Interviewer: The target is the cell division protein ZapA from Gammaproteobacteria: MSIETVEITILDKVYRIQSPANEQETLKKAAVYLDEKMREIRNASRSLESDRVAVLAALNICHELFERNQQADTAQKIGQALQILTTKIDKALAN

The starting binder is an antibody Fv: VH: QVQLVQSGAEVKKPGASVKVSCKAFGYSFTYSAIHWVRQAPGQGLEWVGWIYIIFDLINYAQKFQGRVTMTRDTSISTAYMELSRLRSDDTAVYYCARIGGSGSRNKIWGQGTMVTVSS VL: DIQMTQSPSSVSASVGDRVTIACRASESIHKALNWYQQRPGKAPQLLIYAAYFLQSGVPSRFSGSGSGTDFTLTINSLQPEDFATYYCQQYYDGDYTFGGGTKLEIK

Modelled complex:
Amino acid sequence: MSIETVEITILDKVYRIQSPANEQETLKKAAVYLDEKMREIRNASRSLESDRVAVLAALNICHELFERNQQADTAQKIGQALQILTTKIDKALAN
Amino acid sequence: QVQLVQSGAEVKKPGASVKVSCKAFGYSFTYSAIHWVRQAPGQGLEWVGWIYIIFDLINYAQKFQGRVTMTRDTSISTAYMELSRLRSDDTAVYYCARIGGSGSRNKIWGQGTMVTVSS
Amino acid sequence: DIQMTQSPSSVSASVGDRVTIACRASESIHKALNWYQQRPGKAPQLLIYAAYFLQSGVPSRFSGSGSGTDFTLTINSLQPEDFATYYCQQYYDGDYTFGGGTKLEIK
């Protein structure tokens, strides 16, 4: 199985990732999915720095994963935490 | 089954307001964004704006700034778009949609709501 | 706002033909471009996202290409169900603007 370098772009930044050749299509789709999530969040609040955009995108993805795995209680707790985190981020960014 | 179901057709006079609802079924409404897009009869698609549900983050197209309000009620998985000071050129079908995300289930459109503005 | 210019505005073609529809952005949107198909009286349906990727269930006769400002939707070997209006949309930044549409009619 050959390992190749794949270039992906997320919020206009290029990343080079090592990937088995037979997994490259999956990696590219994952990159598009992450880029779309981050872009939605970044475009909804221009005041967020890119690292915070990434954290919020990751938390949303984790929530989707737990929801699909029939852990509705866990997903509800994460959703409540996301609401609180968003409020704290907004307060921290407002002077 | 994932779907978005919109409220029924509306007829309004110029100067009035209209509020269109969009109820989500079969997916996690709270952790998504809802876009609103309109289409005047015989015309192309026009983006009105979006709301990111859990964050209550909103972005309105410049053309509609000051006339449109997007809200949601997470307890009934419903998004709303309200357009005020209606004009005859606001006559259109108004769609709600999930446009973001890469999964096939995440990219769905409501059936549309015809809003007619006439004297 | 990023302006999306679509051409042609309409095209008349026969079953079996190859059709190419162009979309140009007023500034670089990298690959943040969707293509939609809209049949009369129906809501739009996503065909292609991120300029290249086919949405689940979309036939392989559809393909997308382009990056930056110039994008193309290609339909190889048209089928009767392909006669519809096609729209591009950018989701890179600002208002998520649509192209003006291309109506594909049967000859």

Where do they meet?

Designer: Mostly along ZapA's helices. H: and L: mark the heavy and light chains, target residues have no prefix, and numbering is sequential along each chain. L:Tyr49, L:Ala50 and L:Phe53 gather around Val32, while H:Trp50, H:Tyr52, H:Phe55 and H:Leu57 cover the patch around Glu40, Ile41 and Ala44. Between them, the third heavy-chain loop hydrogen-bonds to Glu36. All structures and binding effects here are computer predictions, not laboratory measurements.

Interviewer: What happens with H:Ser102Met and L:Ala50Leu?

Designer: Predicted affinity falls sharply. H:Ser102 originally rests against Tyr33 and bonds to Glu36 through its backbone, while L:Ala50 touches Val32. The mutant cannot be placed reliably, so the cause is unclear.

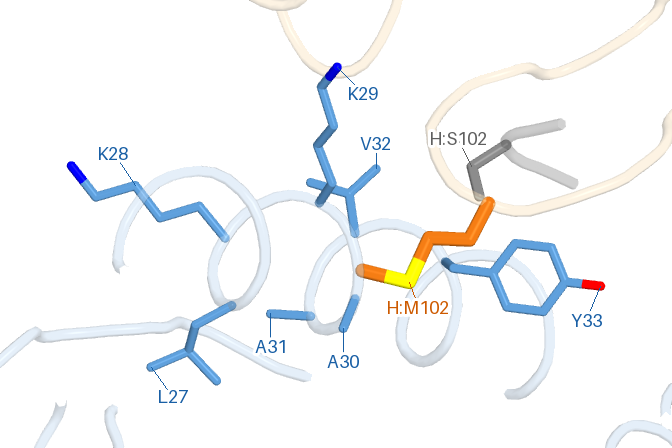
H:Ser102Met is overlaid on the earlier pose near Val32 and Tyr33, with the old side chain gray, the new orange and target residues blue. Only one of the repeated predictions is pictured each time, with dashes for its possible hydrogen bonds; the text follows the consensus of the predictions, so the two can differ.

Interviewer: And H:Trp50Asn with H:Gly100Arg?

Designer: Predicted affinity holds about level. The arginine forms salt bridges with Glu64 and Glu67, but asparagine gives up tryptophan's packing against Glu40 and Ala44. Gain and loss may cancel, and the starting design remains the current lead.

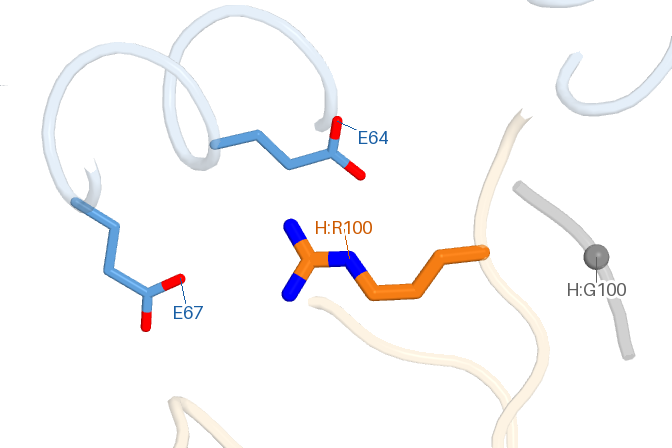
H:Gly100Arg is shown with Glu64 and Glu67.

Interviewer: What about H:Lys107Arg and L:Asp93Gln?

Designer: Predicted affinity falls. H:Lys107 has no stable partner here, whereas L:Asp93 pairs with Arg46. Neutral glutamine cannot keep that salt bridge, a possible explanation, though the mutant's placement is uncertain.

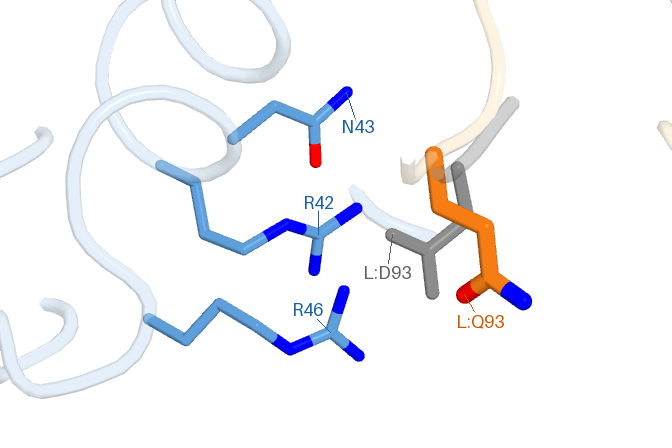
L:Asp93Gln is shown with Arg42, Asn43 and Arg46.

Interviewer: How do H:Ile54Glu and H:Ser102Gly fare?

Designer: Predicted affinity rises, making this the current lead. H:Ile54 hardly reaches the target, but glutamate hydrogen-bonds to Asn60 and His63, which plausibly suit a polar partner. Glycine keeps the backbone bond to Glu36 while giving up Tyr33. Neither mutation can be credited alone.

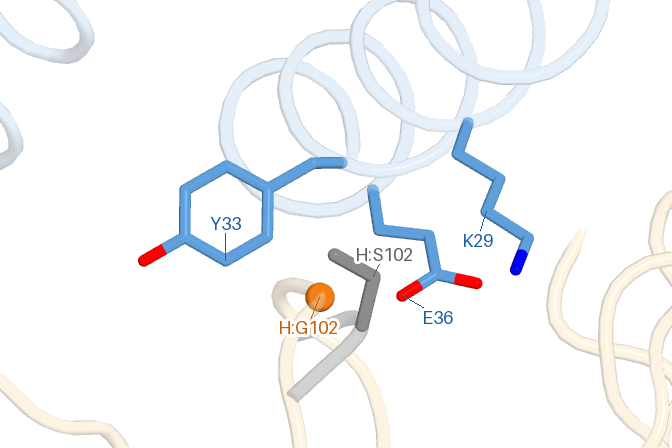
H:Ser102Gly is shown with Lys29, Tyr33 and Glu36.

Interviewer: What of H:Gly101Lys with L:Tyr49Gln?

Designer: There is little change in predicted affinity, so neither is kept. Lysine loses glycine's backbone bond to Glu36, but glutamine supplies its own bond to that residue while staying against Val32, perhaps compensating.

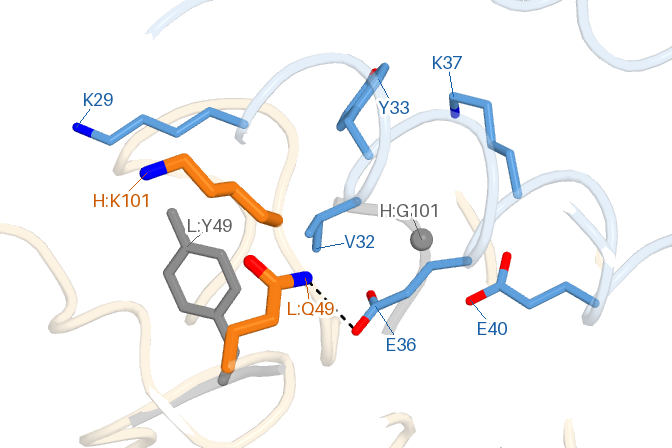
L:Tyr49Gln and H:Gly101Lys are shown with Val32, Tyr33 and Glu36.

Interviewer: And H:Gly101Val with L:Phe53Asp?

Designer: Predicted affinity falls. The mutations replace a glycine bonded to Glu36 and a ring lying across Lys28, Lys29 and Val32. Branched valine might hinder the loop, but there is no dependable structure to confirm that.

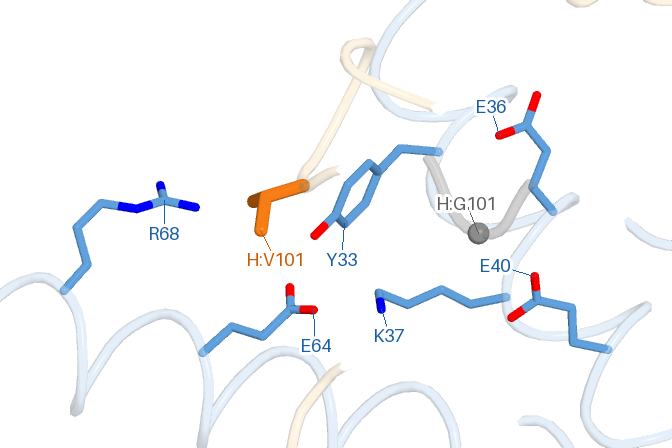
H:Gly101Val is overlaid on the earlier pose near Tyr33, Glu36 and Lys37.

Interviewer: What do H:Tyr31Phe and H:Glu54Arg do?

Designer: They make predicted affinity fall. Phenylalanine retains tyrosine's contacts with Asn60 and His63, though not Glu67. Arginine loses glutamate's hydrogen bonds and finds no lasting partner, which may be the greater cost.

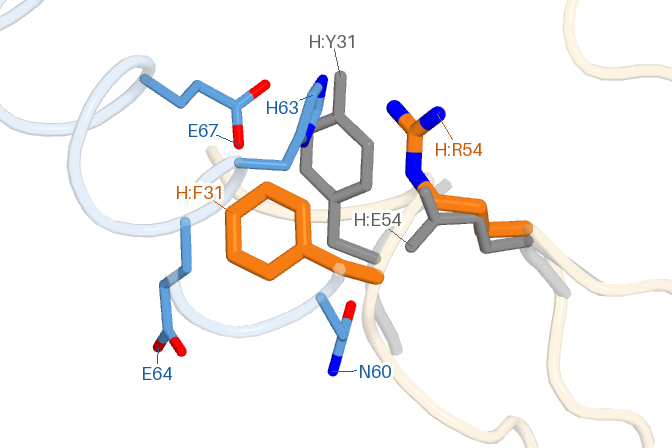
H:Tyr31Phe and H:Glu54Arg are shown with Asn60, His63 and Glu67.

Interviewer: How about H:Ser28Thr and H:Asn59Leu?

Designer: Predicted affinity scarcely moves, and the current lead stands. Threonine keeps the backbone bond to Glu67 but trades serine's side-chain bond for packing. Leucine settles against Asn43, which asparagine only brushes.

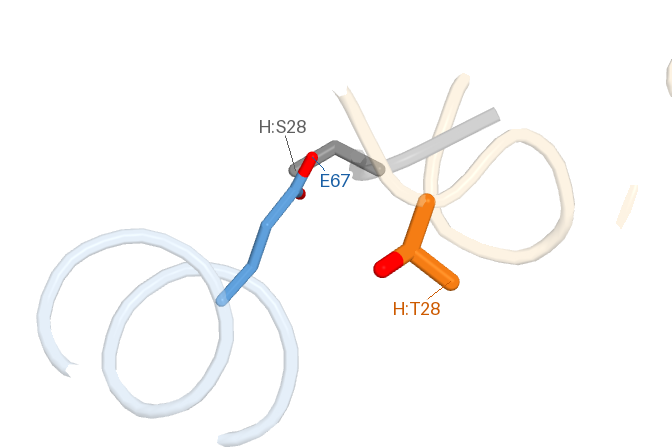
H:Ser28Thr is shown with Glu67.

Interviewer: And H:Ile99His with H:Gly102Ile?

Designer: Predicted affinity stays much the same, so neither carries forward. Histidine, like the residue it replaces, merely grazes Glu40. H:Ile102 loses the Glu36 bond but nestles among Tyr33, Ile61, Glu64, Leu65 and Arg68. A larger side chain can evidently fit here, without a net benefit in this pairing.

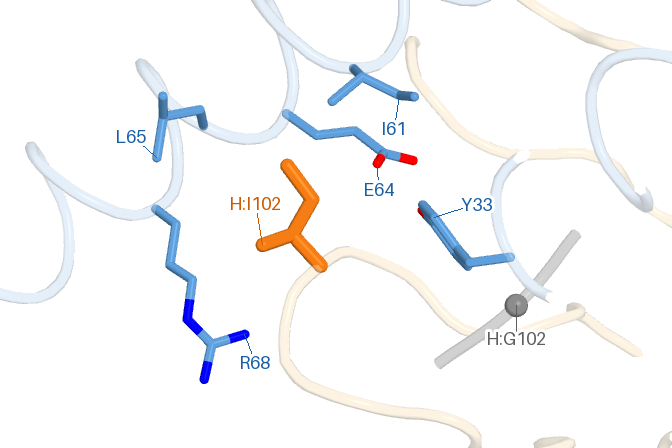
H:Gly102Ile is shown with Tyr33, Ile61, Glu64, Leu65 and Arg68.

Interviewer: What comes of H:Ile99Met and L:Asp93Thr?

Designer: Predicted affinity is essentially unchanged, and both are set aside. Methionine finds no steady partner, and threonine just brushes Asn43. In the current lead, L:Asp93 already lacks its Arg46 salt bridge, so there seems little to lose.

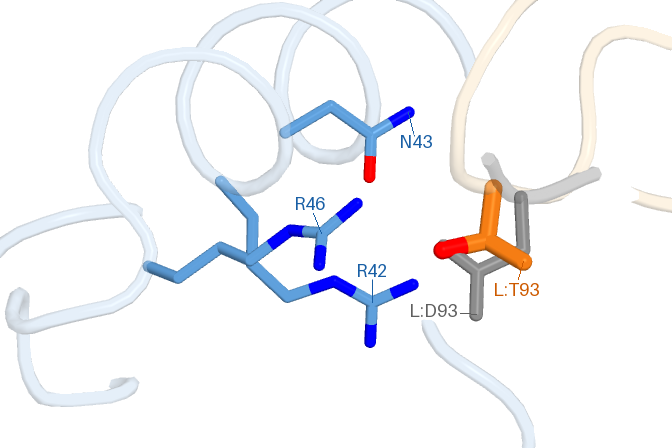
L:Asp93Thr is shown with Arg42, Asn43 and Arg46.

Interviewer: What about H:Tyr31Ser with L:Phe53Asp?

Designer: Predicted affinity holds roughly steady, leaving the current lead in place. Serine exchanges tyrosine's contacts for Glu64 packing and a backbone bond to Lys37, while aspartate barely reaches Val32. New bonds from H:Thr30 to Asn60 and H:His35 to Glu40 may offset the missing rings.

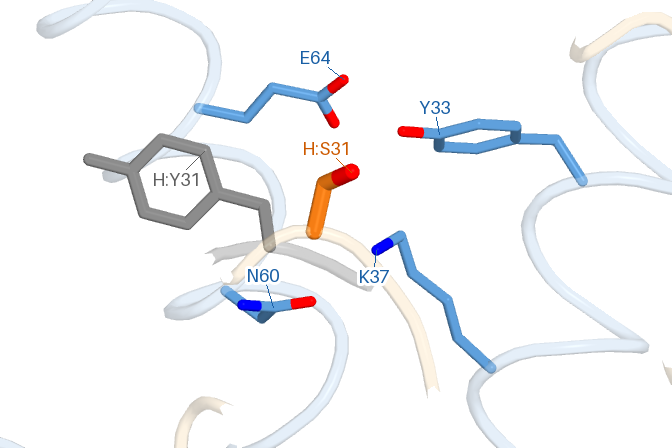
H:Tyr31Ser is shown with Lys37, Asn60 and Glu64.

Interviewer: And H:Leu57Ser with H:Arg105Tyr?

Designer: Predicted affinity rises, and both join the current lead. Serine gives up leucine's Ile41 contact but stays against Ala44 and hydrogen-bonds to its backbone, while H:Phe55 takes up Ile41. Tyrosine lies against Arg68, where arginine had brought two positive charges together. Both the new bond and reduced repulsion may contribute.

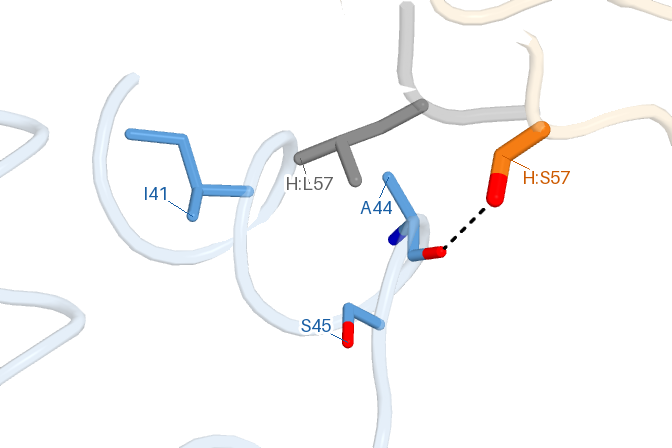
H:Leu57Ser is shown with Ile41, Ala44 and Ser45.

Interviewer: How do H:Gly100Leu and L:Tyr92Arg fare?

Designer: With these, predicted affinity rises, and this mutant becomes the current lead. Leucine fills space beside Glu36, Arg39 and Glu40, plausibly using the nonpolar stems of those charged side chains. Arginine loses tyrosine's Asp12 contacts, and its backbone bonds to Arg39 and Arg42 instead of Asn43. The pair succeeds despite H:Gly102 and L:Tyr91 losing bonds to Glu36.

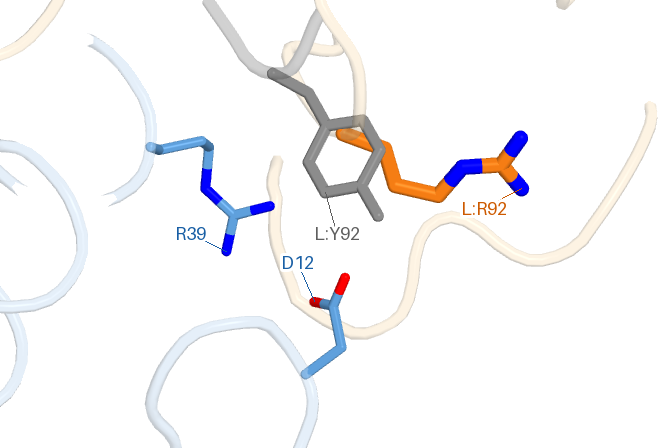
L:Tyr92Arg is shown with Asp12 and Arg39.

Interviewer: What happens with H:Tyr52Gly and L:His30Asp?

Designer: Predicted affinity falls steeply. Glycine removes the ring covering Glu40 and Ala44, and aspartate puts a negative charge where histidine touches Asp12. Either could hurt, but no trustworthy arrangement emerges for the mutant.

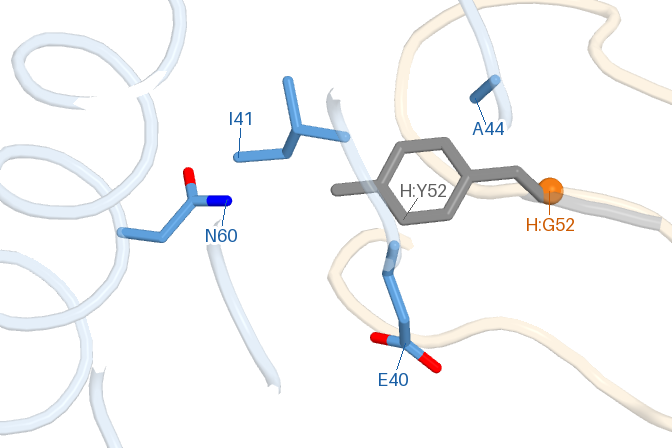
H:Tyr52Gly is overlaid on the earlier pose near Glu40, Ile41 and Ala44.

Interviewer: And H:Ser57Phe with H:Lys107Leu?

Designer: There is a large fall in predicted affinity. Phenylalanine reaches Leu56 but loses serine's bond to Ala44, and leucine removes the salt bridge that H:Lys107 now makes with Glu36. The binder shifts, and its new contacts apparently cannot repay the losses.

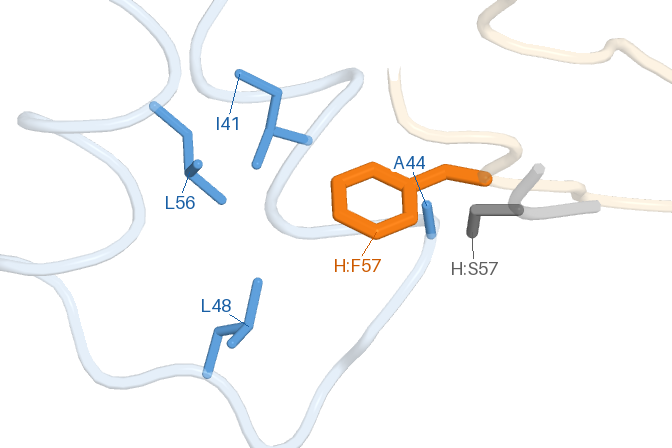
H:Ser57Phe is shown with Ile41, Ala44 and Leu56.

Interviewer: What of L:His30Arg and L:Asp93Tyr?

Designer: Predicted affinity falls. L:Arg30 adds a salt bridge to Asp12, while tyrosine stays as peripheral as aspartate. L:Arg92 also pairs with Asp12, but loses its backbone bonds and sits near the positive Arg39. That rearrangement may outweigh the added attraction.

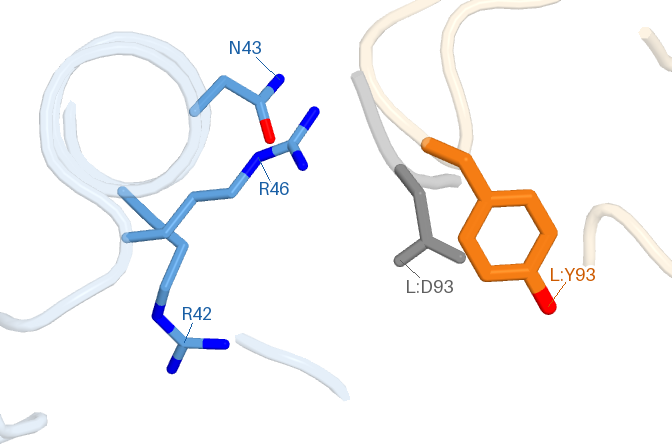
L:Asp93Tyr is shown with Arg42, Asn43 and Arg46.

Interviewer: How about H:Phe29Ile and H:Ile99Leu?

Designer: Predicted affinity falls here too. Neither position steadily touches ZapA before or after, and L:Tyr91 even regains its Glu36 bond, so the contacts do not explain it.

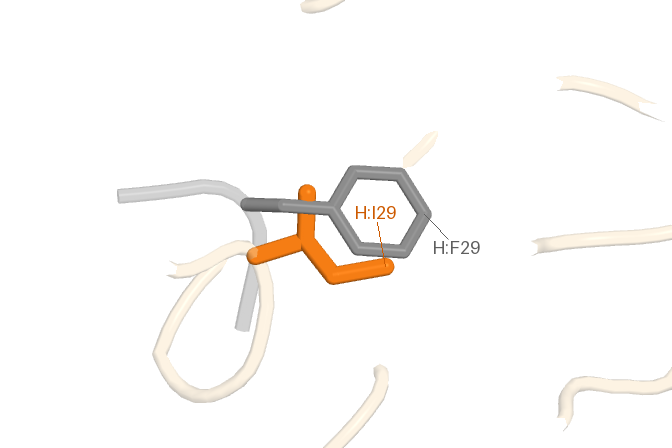
H:Phe29Ile is shown with no target residue close enough to draw.

Interviewer: Which design comes out best overall?

Designer: The one carrying H:Ile54Glu, H:Leu57Ser, H:Gly100Leu, H:Ser102Gly, H:Arg105Tyr and L:Tyr92Arg. Its predicted affinity is far above the start's, with moderate confidence in the modelled interface. Its sequence is: VH: QVQLVQSGAEVKKPGASVKVSCKAFGYSFTYSAIHWVRQAPGQGLEWVGWIYIEFDSINYAQKFQGRVTMTRDTSISTAYMELSRLRSDDTAVYYCARILGGGSYNKIWGQGTMVTVSS VL: DIQMTQSPSSVSASVGDRVTIACRASESIHKALNWYQQRPGKAPQLLIYAAYFLQSGVPSRFSGSGSGTDFTLTINSLQPEDFATYYCQQYRDGDYTFGGGTKLEIK

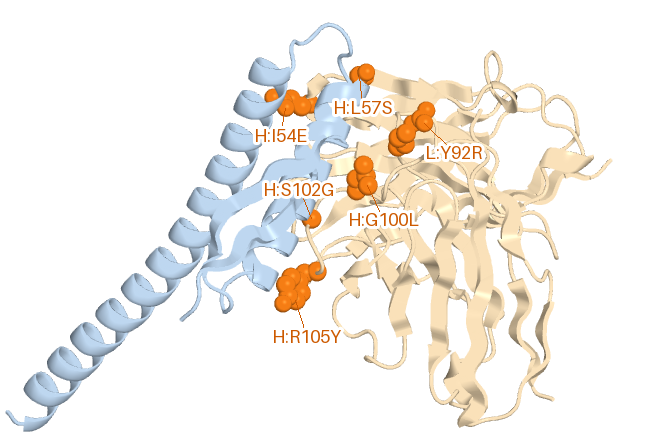
The whole final complex shows ZapA in pale blue and the binder in pale orange, with side chains that differ from the start as orange spheres.

Interviewer: So what does ZapA want from a binder?

Designer: The predictions favor close packing along the helix from Val32 to Ala44, secured by well-placed polar bonds. Aromatic H:Trp50, H:Tyr52 and H:Phe55 cover the Ala44 end, beside a small hydroxyl side chain at H:Ser57. In the middle, nonpolar H:Leu100 lies against charged residues, while the H:Gly101 backbone and positive H:Lys107 engage Glu36, and the L:Arg92 backbone holds Arg39 and Arg42. L:Tyr49, L:Ala50 and L:Phe53 cover Val32, though either ring can be replaced in some pairings.

Glutamate at H:54 and an uncharged ring at H:105 accompany predicted gains, although their contacts do not persist in the final model. The predictions discourage stripping the ring from H:Tyr52, sacrificing the bonds of H:Ser57 and H:Lys107, or placing like charges near Asp12, Arg39 or Arg68. Because the mutations come in pairs, each of these preferences remains an inference.